# Designing a minibinder for acetyltransferase YpeA

The target is acetyltransferase YpeA from Pseudomonadota, possibly a single domain of it.

Target sequence: MLGERIVGTVMGGYDGHRGWLYSLAVDESLRRHGIGTRLVAHVEHALTGLGCPKLNLQVLSTKAEVRAFYEALGYRADAVISLGKRLDALADPVPAG

Starting binder sequence: GPGPADVYDALAAVRERRGPGGRPEFAIEGHVPLADLPPSEAPSVLRYLRQALREHDPDYPAPASPLPSSPAEQRAEIRALLARIRERARRLAQ

Structure prediction before any mutation:
């Protein structure tokens, strides 16, 4: 009855223009077994088969180890930065008069 | 030019199992229905989804709370996180 257990997950997609890797996680106890690399390669292979020319992802800037993992796999930062401003936390000011 | 985009939106998972001689083997499976797995797998799946969002989704507030202990609550959160991932995927894909 020793069953199979899930030790990692990945989700990716392709919109006809670019691929995106949306999530990746590997059981902490198994990190040094190359499982994350194999999961990323799985998505790359699947998207290559669909004609996808580039696989994008986002990693929080505070996650240096996660960024280093993807860089070791050949991912590089695009020559852009992403800027945003939240507008939904503001109400229109009520005029004083 | 190409038609409407194909979306590869199924989750893939890797499973650990015993191979010949008792050595662990790791197999990748596509299209795993993570919200419908046996209750014994839900805590692990939920931890993986929380971790993936914590590392890849800048708008996800990482919960400080431990996993819910109820299998039904675990499945509900798995479904919610999968829906969140899919919504974000659609926004990124345009």

All structures and effects on binding here are a model's predictions, with no experiment behind them.

## Trial 1

Q: What does His56Tyr + Arg86Phe + Arg88Asn, in the binder's two helices, do to the starting design?

A: It is predicted to be deleterious. Originally, His56 hydrogen-bonds to target Tyr70 and Arg88 to target Gln58, while Arg86 has no stable partner. The mutant cannot be placed reliably on the target, so its contacts are unknown. The starting design stays.

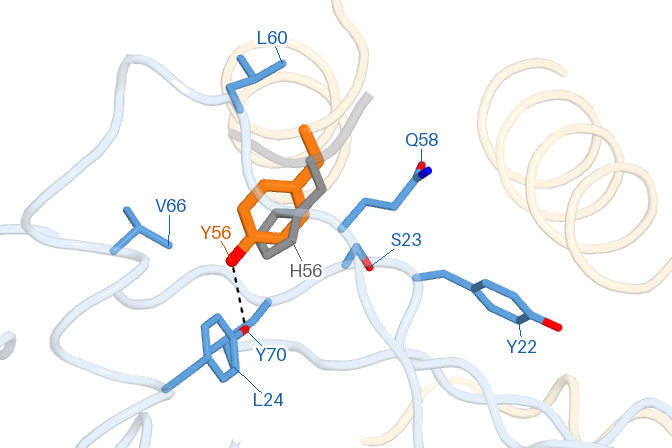
His56Tyr near target Gln58 and Tyr70, with the old side chain gray, the new one orange and target residues blue. In every panel, a dashed line is a polar contact in that particular model; a bond that most other predictions lack is treated as absent in the text.

## Trial 2

Q: How does Ala52Ser, in the first helix, fare?

A: It is predicted to bind better. Alanine simply rests against target Ser23. Serine keeps that contact and adds hydrogen bonds to Ser23 and the backbone of target Leu24, suggesting that a small hydroxyl suits this spot. Ser52 is carried forward.

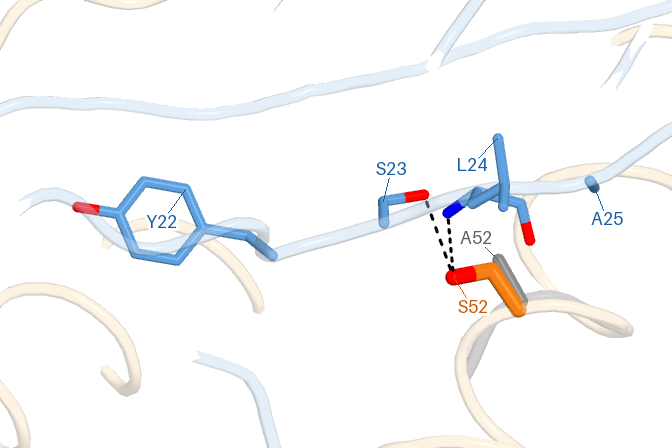
Ala52Ser beside target Ser23 and Leu24.

## Trial 3

Q: What follows from Ala12Lys + Ala13Asp in the first strand, with Tyr48Asp + Glu55Asp in the first helix?

A: The mutant falls far behind the best design so far in the prediction. Tyr48 covers target Ile6, Val7, Gly8, Ala25 and Asp27, hydrogen-bonding to Ile6 and Asp27; aspartate reaches only Ala25. The other positions keep their contacts, and Asp55 gains a salt bridge to target Lys63. Putting a short, charged group on a largely nonpolar patch is the likeliest cost, so the set is dropped.

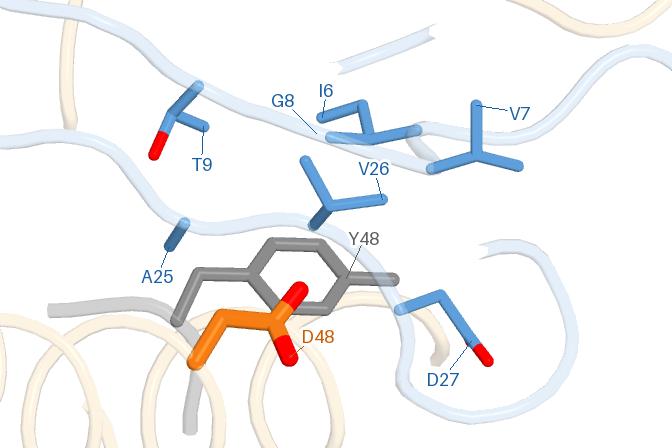
Tyr48Asp facing target Ile6, Val7, Ala25 and Asp27.

## Trial 4

Q: And Tyr8Lys + Leu11Phe + Ala12Ser + Glu16Asn, all along the first strand?

A: Together they are predicted to be neutral. Lys8 loses tyrosine's packing against target Ala46, Leu47 and Leu50, and Asn16 loses the salt bridge to target Arg5 but still touches Val7. Phe11 adds contact with target Thr9, and Ser12 with target Val10. Gains may offset losses; none of the mutations is kept.

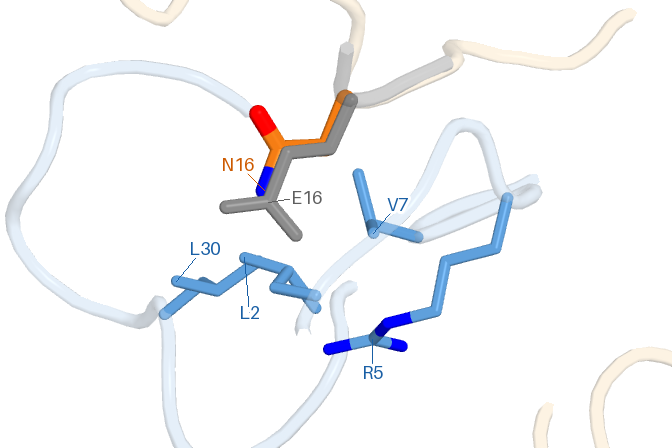
Glu16Asn near target Arg5 and Val7.

## Trial 5

Q: What about Val7Gln + Asp9Arg + Phe26Trp in the strands, with Tyr48Leu in the first helix?

A: This set comes out ahead in the prediction. Leu48 gives up tyrosine's hydrogen bonds but still covers target Ile6, Val7, Gly8 and Ala25, and adds Val26, so hydrophobic coverage may matter more here than a hydroxyl. Trp26 trades target Val7 and Leu30 for His33 while keeping Ile35. Positions 7 and 9 make little contact before or after. No mutation is isolated, and all four are carried forward.

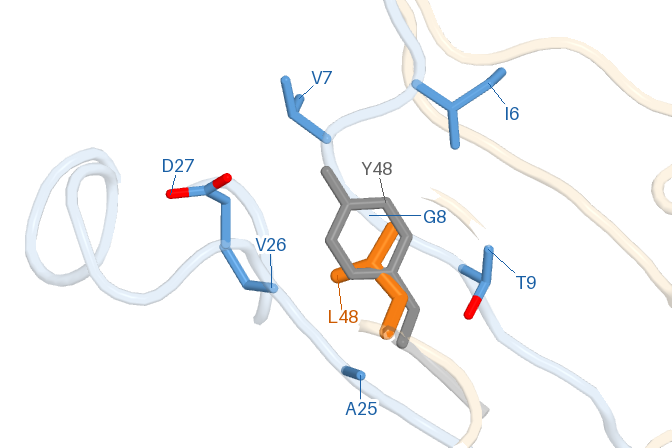
Tyr48Leu against target Ile6, Val7, Ala25 and Val26.

## Trial 6

Q: How does Ala5Pro + Ile28Val + Leu92Ile, spanning a loop, the second strand and the second helix, compare?

A: It is predicted to bind worse. Pro5, like alanine, only grazes target Asp15, and the smaller Val28 still meets target Arg38 and His42. Ile92 keeps packing on target Trp20 and adds Gln58, but loses a backbone hydrogen bond to Trp20. These modest shifts identify no clear cause, and the set is discarded.

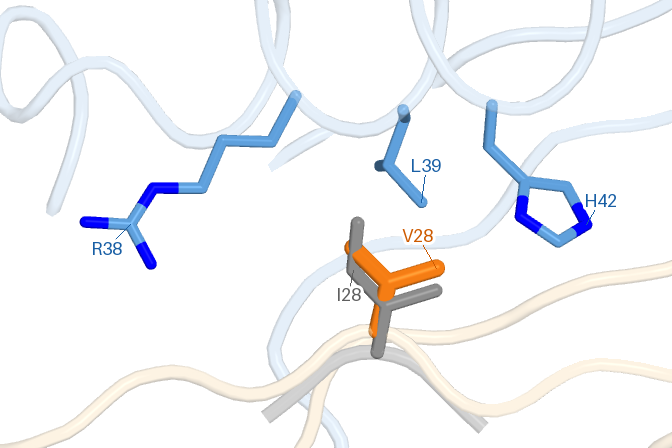
Ile28Val near target Arg38, Leu39 and His42.

## Trial 7

Q: What happens with Ile28Leu in the second strand and Pro33Gln + Pro38Arg in the following loop?

A: The combination is predicted to be beneficial. Leu28 reaches target Leu39 as well as Arg38 and His42, perhaps because its branching fits this helix face better. Neither loop position has a steady partner before or after, though removing prolines could alter the loop's shape. The credit cannot be divided, and all three mutations stay.

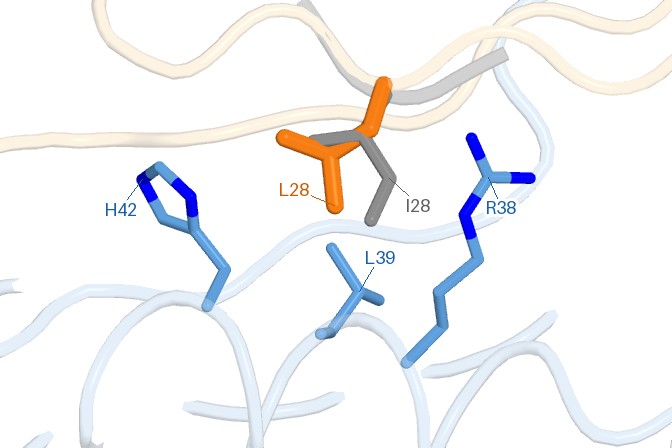
Ile28Leu against target Arg38, Leu39 and His42.

## Trial 8

Q: Does Gln74Ala, in the second helix, change anything?

A: The prediction is essentially unchanged. Neither side chain holds a contact with the target. Salt bridges appear elsewhere, from binder Arg38 to target Glu4 and binder Arg47 to target Asp27, without a net benefit. The best design so far stands.

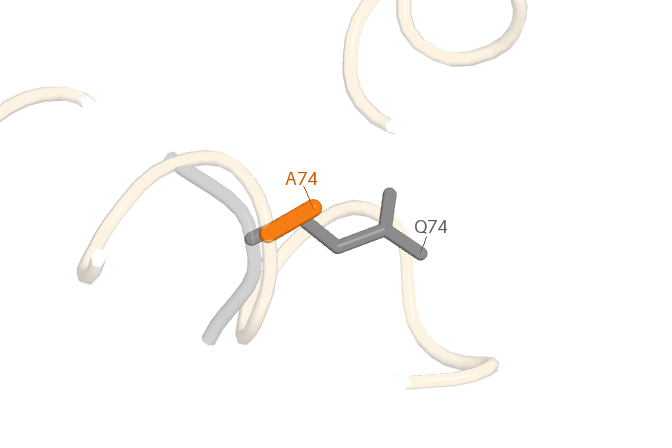
Gln74Ala, with no target residue close enough to draw.

## Trial 9

Q: What does Ser52Leu + Glu55Thr do in the first helix?

A: It is predicted to be strongly deleterious. Leu52 still touches target Ser23 but cannot hydrogen-bond through its side chain, and loses Leu24. Thr55 makes a backbone hydrogen bond to target Lys63, but loses glutamate's contacts with target Arg31, Leu60 and Val66. Crowding at 52 or lost reach at 55 could be responsible. Neither is kept.

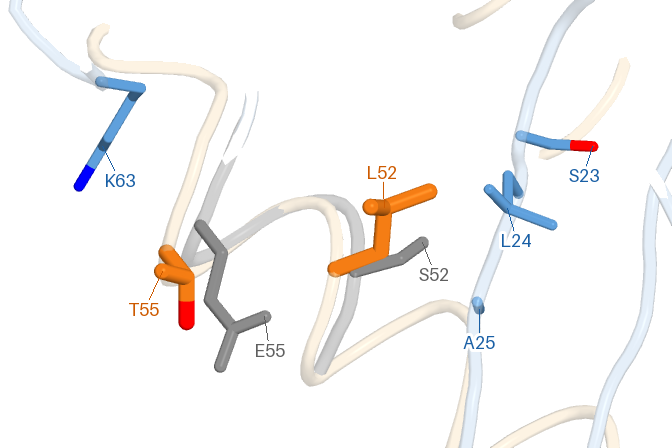
Glu55Thr + Ser52Leu near target Ser23, Leu24 and Lys63, with the old binder laid onto the new pose.

## Trial 10

Q: What if Gln7Val + Trp26Phe restores two starting residues in the strands?

A: The pair is predicted to be neutral. Val7 keeps the backbone pairing with target Tyr14 and adds contact with Asp15 and Leu50. Phe26 exchanges target His33 for Val7 and Leu30, retaining Ile35. Either aromatic ring seems acceptable, and the gain in trial 5 more plausibly came from Leu48 or Arg9. Gln7 and Trp26 remain.

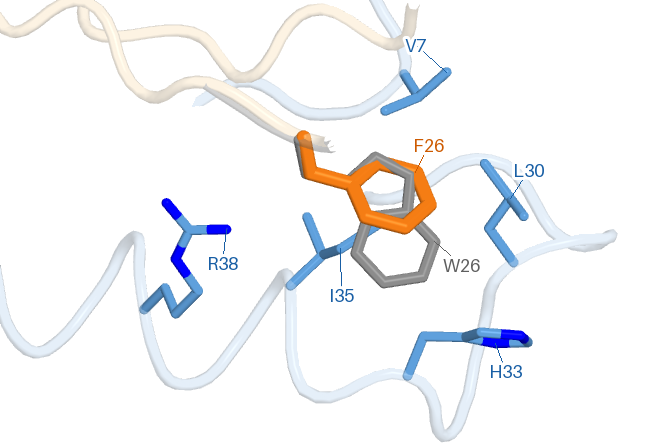
Trp26Phe among target Val7, Leu30, His33 and Ile35.

## Trial 11

Q: How does Ser52Ala fare alongside the loop mutations Pro58Glu + Ser70Ile?

A: The mutant is predicted to bind much worse. Ala52 loses the hydrogen bond to target Ser23, undoing the change from trial 2. Glu58 trades proline's packing on target Leu60 for a salt bridge to target Arg86, while binder Glu55 loses Leu60 and Val66. Ile70 merely brushes target Gln58. The end of the first helix appears to lose its seating, and the set is dropped.

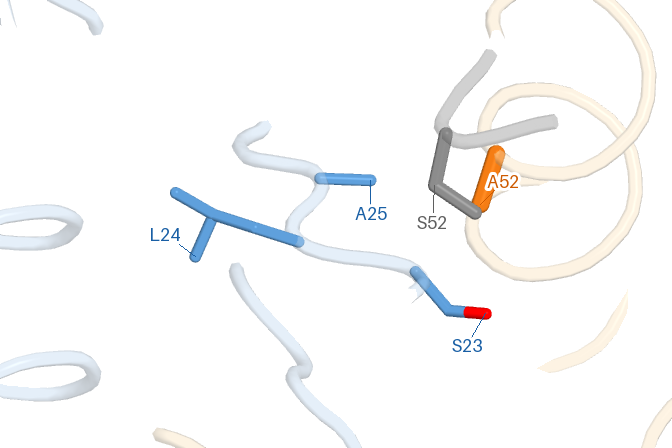
Ser52Ala beside target Ser23, Leu24 and Ala25.

## Trial 12

Q: What comes of Ala12His + Ala27Trp in the strands and Leu48Lys + Arg88Asp in the helices?

A: A large loss in binding is predicted, and no trustworthy pose emerges. Previously, Ala12 paired with the backbone of target Val10, Ala27 had no partner, Leu48 covered the patch around target Ile6, and Arg88 bonded to target Gln58. Charge at 48 is again a suspect, but without contacts this is conjecture. Nothing is retained.

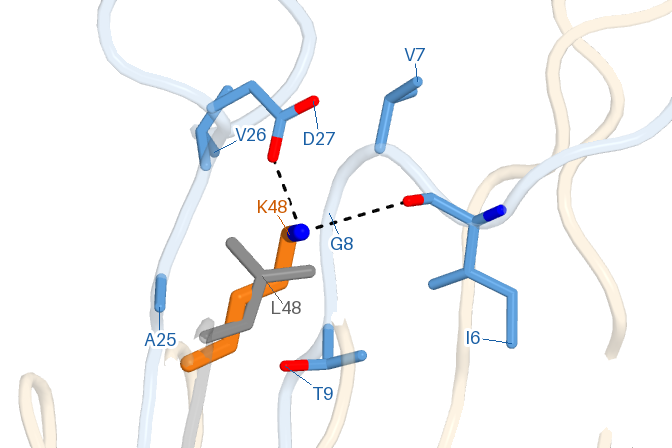
Leu48Lys with target Ile6, Val7, Ala25 and Val26.

## Trial 13

Q: What about Glu16Ile in the first strand, with Gln51His + Leu82Met + Arg88Lys in the helices?

A: This design lands far behind in the prediction. Ile16 keeps the backbone pairing with target Arg5 but loses the salt bridge. His51 leaves target Ala25 and Val26 for Arg31, and Lys88 no longer hydrogen-bonds to target Gln58. Met82 packs more closely on target Met11, apparently too little to offset the polar losses. The set is rejected.

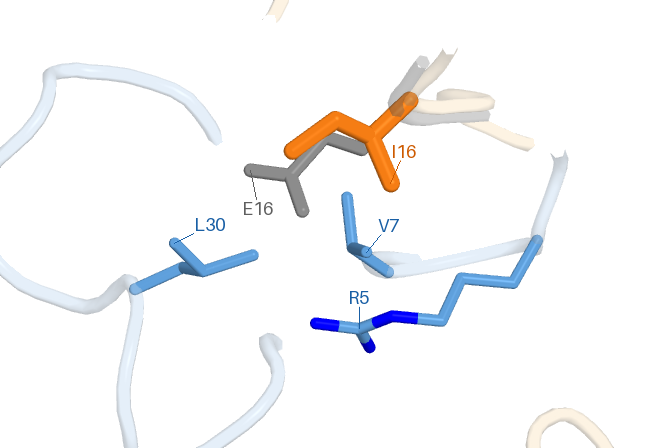
Glu16Ile near target Arg5, Val7 and Leu30.

## Trial 14

Q: And Arg15His in the first strand, Asp57Thr in a loop, and Leu82Glu + Arg88Glu in the second helix?

A: The prediction is much worse. His15 adds target Leu2 and Gly3 to its Ile6 contact, and position 57 still only skims target Leu60. Glu88 loses target Gln58, while Glu82 sets a charge against nonpolar target Met11. Those two acidic residues are plausible causes, though neither is tested alone. The best design so far is unchanged.

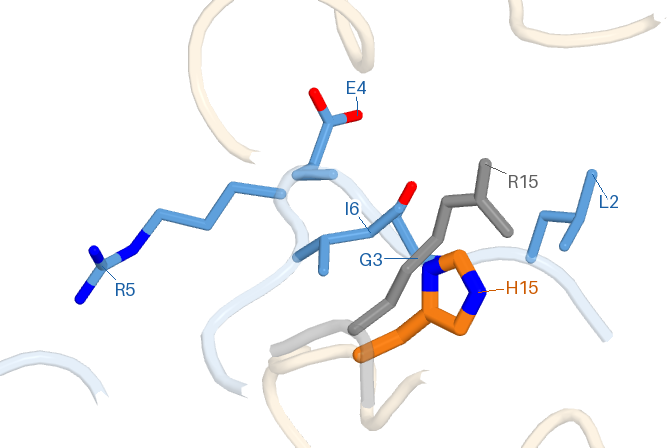
Arg15His beside target Leu2, Gly3 and Ile6.

## Trial 15

Q: What does Glu16Ser do by itself in the first strand?

A: It is predicted to be deleterious. Serine preserves the backbone pairing with target Arg5 but loses the salt bridge and the packing on Arg5 and Val7. Asn16, in the neutral set of trial 4, also lacked the bridge but still touched Val7, so reach may matter alongside charge. Glu16 stays.

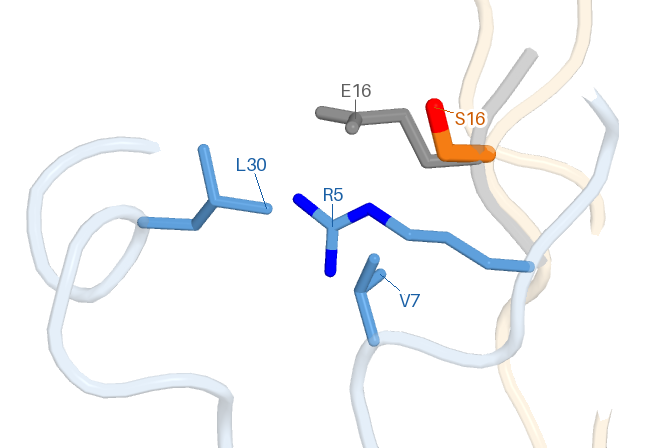
Glu16Ser near target Arg5 and Val7.

## Trial 16

Q: How does Tyr8Glu in the first strand combine with Pro58Arg in a loop?

A: The pair comes out behind in the prediction. Tyr8 packs on target Gly12, Gly13, Ala46, Leu47 and Leu50 and pairs with the Tyr14 backbone; glutamate holds none of this. Arg58 largely loses proline's contact with target Leu60. Both replace nonpolar packing with charge, but Lys8 was tolerated in trial 4, so the loss cannot be pinned on tyrosine's removal. Both are dropped.

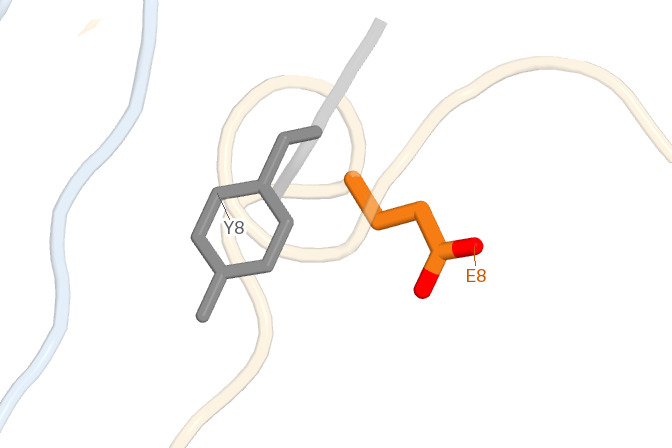
Tyr8Glu, with the old binder laid onto the new pose and no target residue near enough to draw.

## Trial 17

Q: What is the effect of Val45Leu in the first helix with Gln74Ala in the second?

A: This design is predicted to bind better. Valine touches target Ile6, whereas the longer leucine also reaches Thr9. Ala74 remains away from the target and was neutral alone in trial 8, so the gain probably comes from Leu45 covering more of the target strand. Both are carried forward.

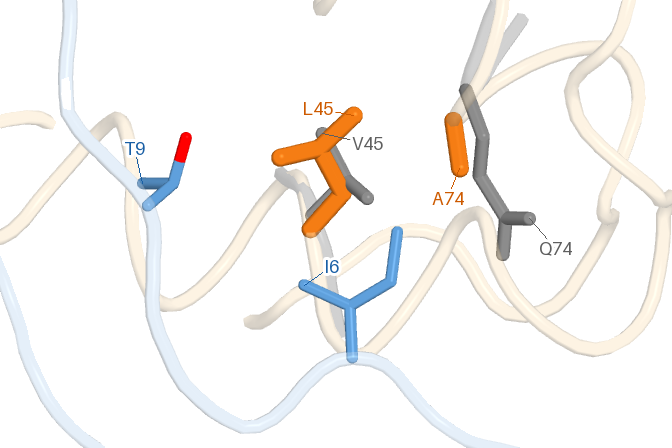
Val45Leu + Gln74Ala, with target Ile6 and Thr9.

## Trial 18

Q: What follows from Tyr8Arg in the first strand and Gln51Lys + Ala89Glu in the helices?

A: They are predicted to be strongly deleterious. Arg8 holds target Tyr14 but abandons the patch around Leu47, and neighboring binder Gln7 loses Tyr14. Lys51 and Glu89 keep their packing and add hydrogen bonds to the target's Val26 backbone and Tyr22, respectively. The new bonds apparently cannot offset a loosened strand end, and the set is discarded.

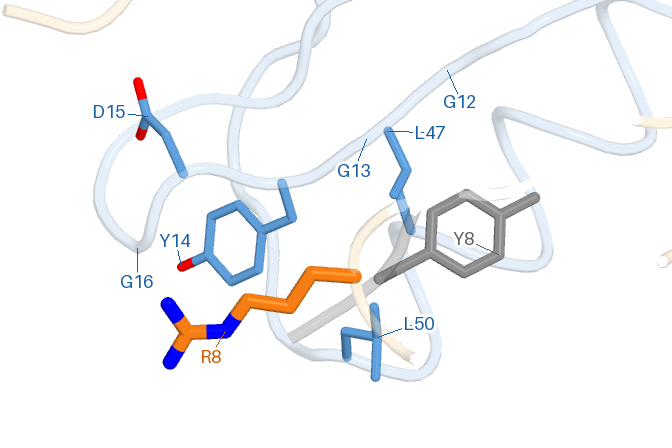
Tyr8Arg near target Tyr14, Leu47 and Leu50.

## Trial 19

Q: How does Arg15Ser in the first strand fare with Leu48Met + Ser52Asp + Ile85Leu in the helices?

A: It is predicted to bind worse. Position 15 makes only slight contact either way. Met48 loses target Ile6 and Gly8 while gaining Asp27. Asp52 hydrogen-bonds to target Ser23 but swaps Leu24 for Ala25, and Leu85 leaves target Met11 and Tyr22 for Ser23. Poorer hydrophobic fit may explain the result, and none is kept.

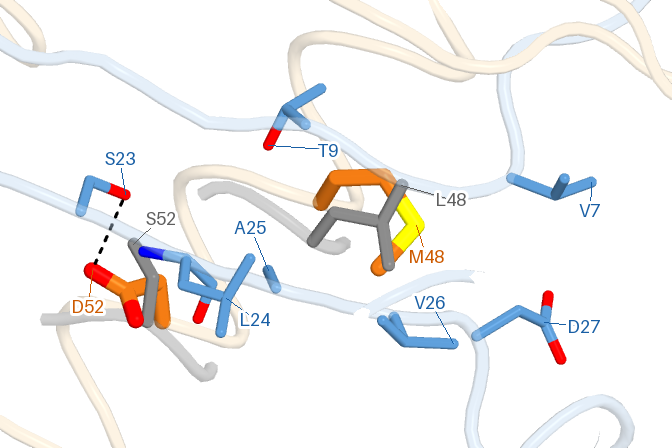
Leu48Met + Ser52Asp near target Val7, Ser23, Ala25 and Asp27.

## What this target wants from a binder

The best design overall comes from trial 17. It is predicted to bind far better than the start, with a confidently modelled interface, and carries Val7Gln + Asp9Arg + Phe26Trp + Ile28Leu + Pro33Gln + Pro38Arg + Val45Leu + Tyr48Leu + Ala52Ser + Gln74Ala.

Final binder sequence: GPGPADQYRALAAVRERRGPGGRPEWALEGHVQLADLRPSEAPSLLRLLRQSLREHDPDYPAPASPLPSSPAEARAEIRALLARIRERARRLAQ

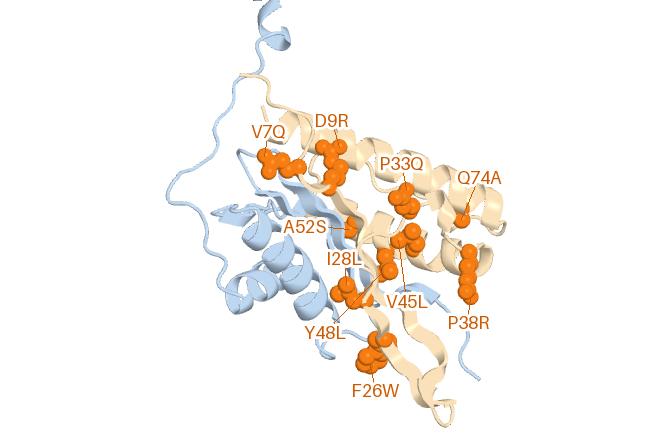
The final complex, with the target pale blue, the binder pale orange and side chains that differ from the start as orange spheres.

The predictions favor a binder strand, residues 7 to 16, paired backbone to backbone with target Arg5 through Tyr14. Tyr8 covers the patch around target Leu47 at one end, and Glu16 supplies reach and negative charge against target Arg5 at the other. On the second strand, they favor an aromatic residue at 26 against target Ile35 and leucine at 28 against target Leu39 and His42.

In the first helix, they favor leucines at 45 and 48 over target Ile6 and Thr9, and a small polar serine at 52 beside target Ser23, although its hydrogen bond is not seen in the final model. Glu55, His56 and Pro58 hold the region around target Leu60 and Tyr70. In the second helix, Ile85, Ala89 and Leu92 provide nonpolar cover for target Tyr22, while Arg88 hydrogen-bonds to target Gln58.

The predictions disfavor shortening Glu16 to serine. They also argue against charge at 48, bulk or charge at 52, and replacing Pro58 or Arg88, though these warnings rest on mutations made in combination.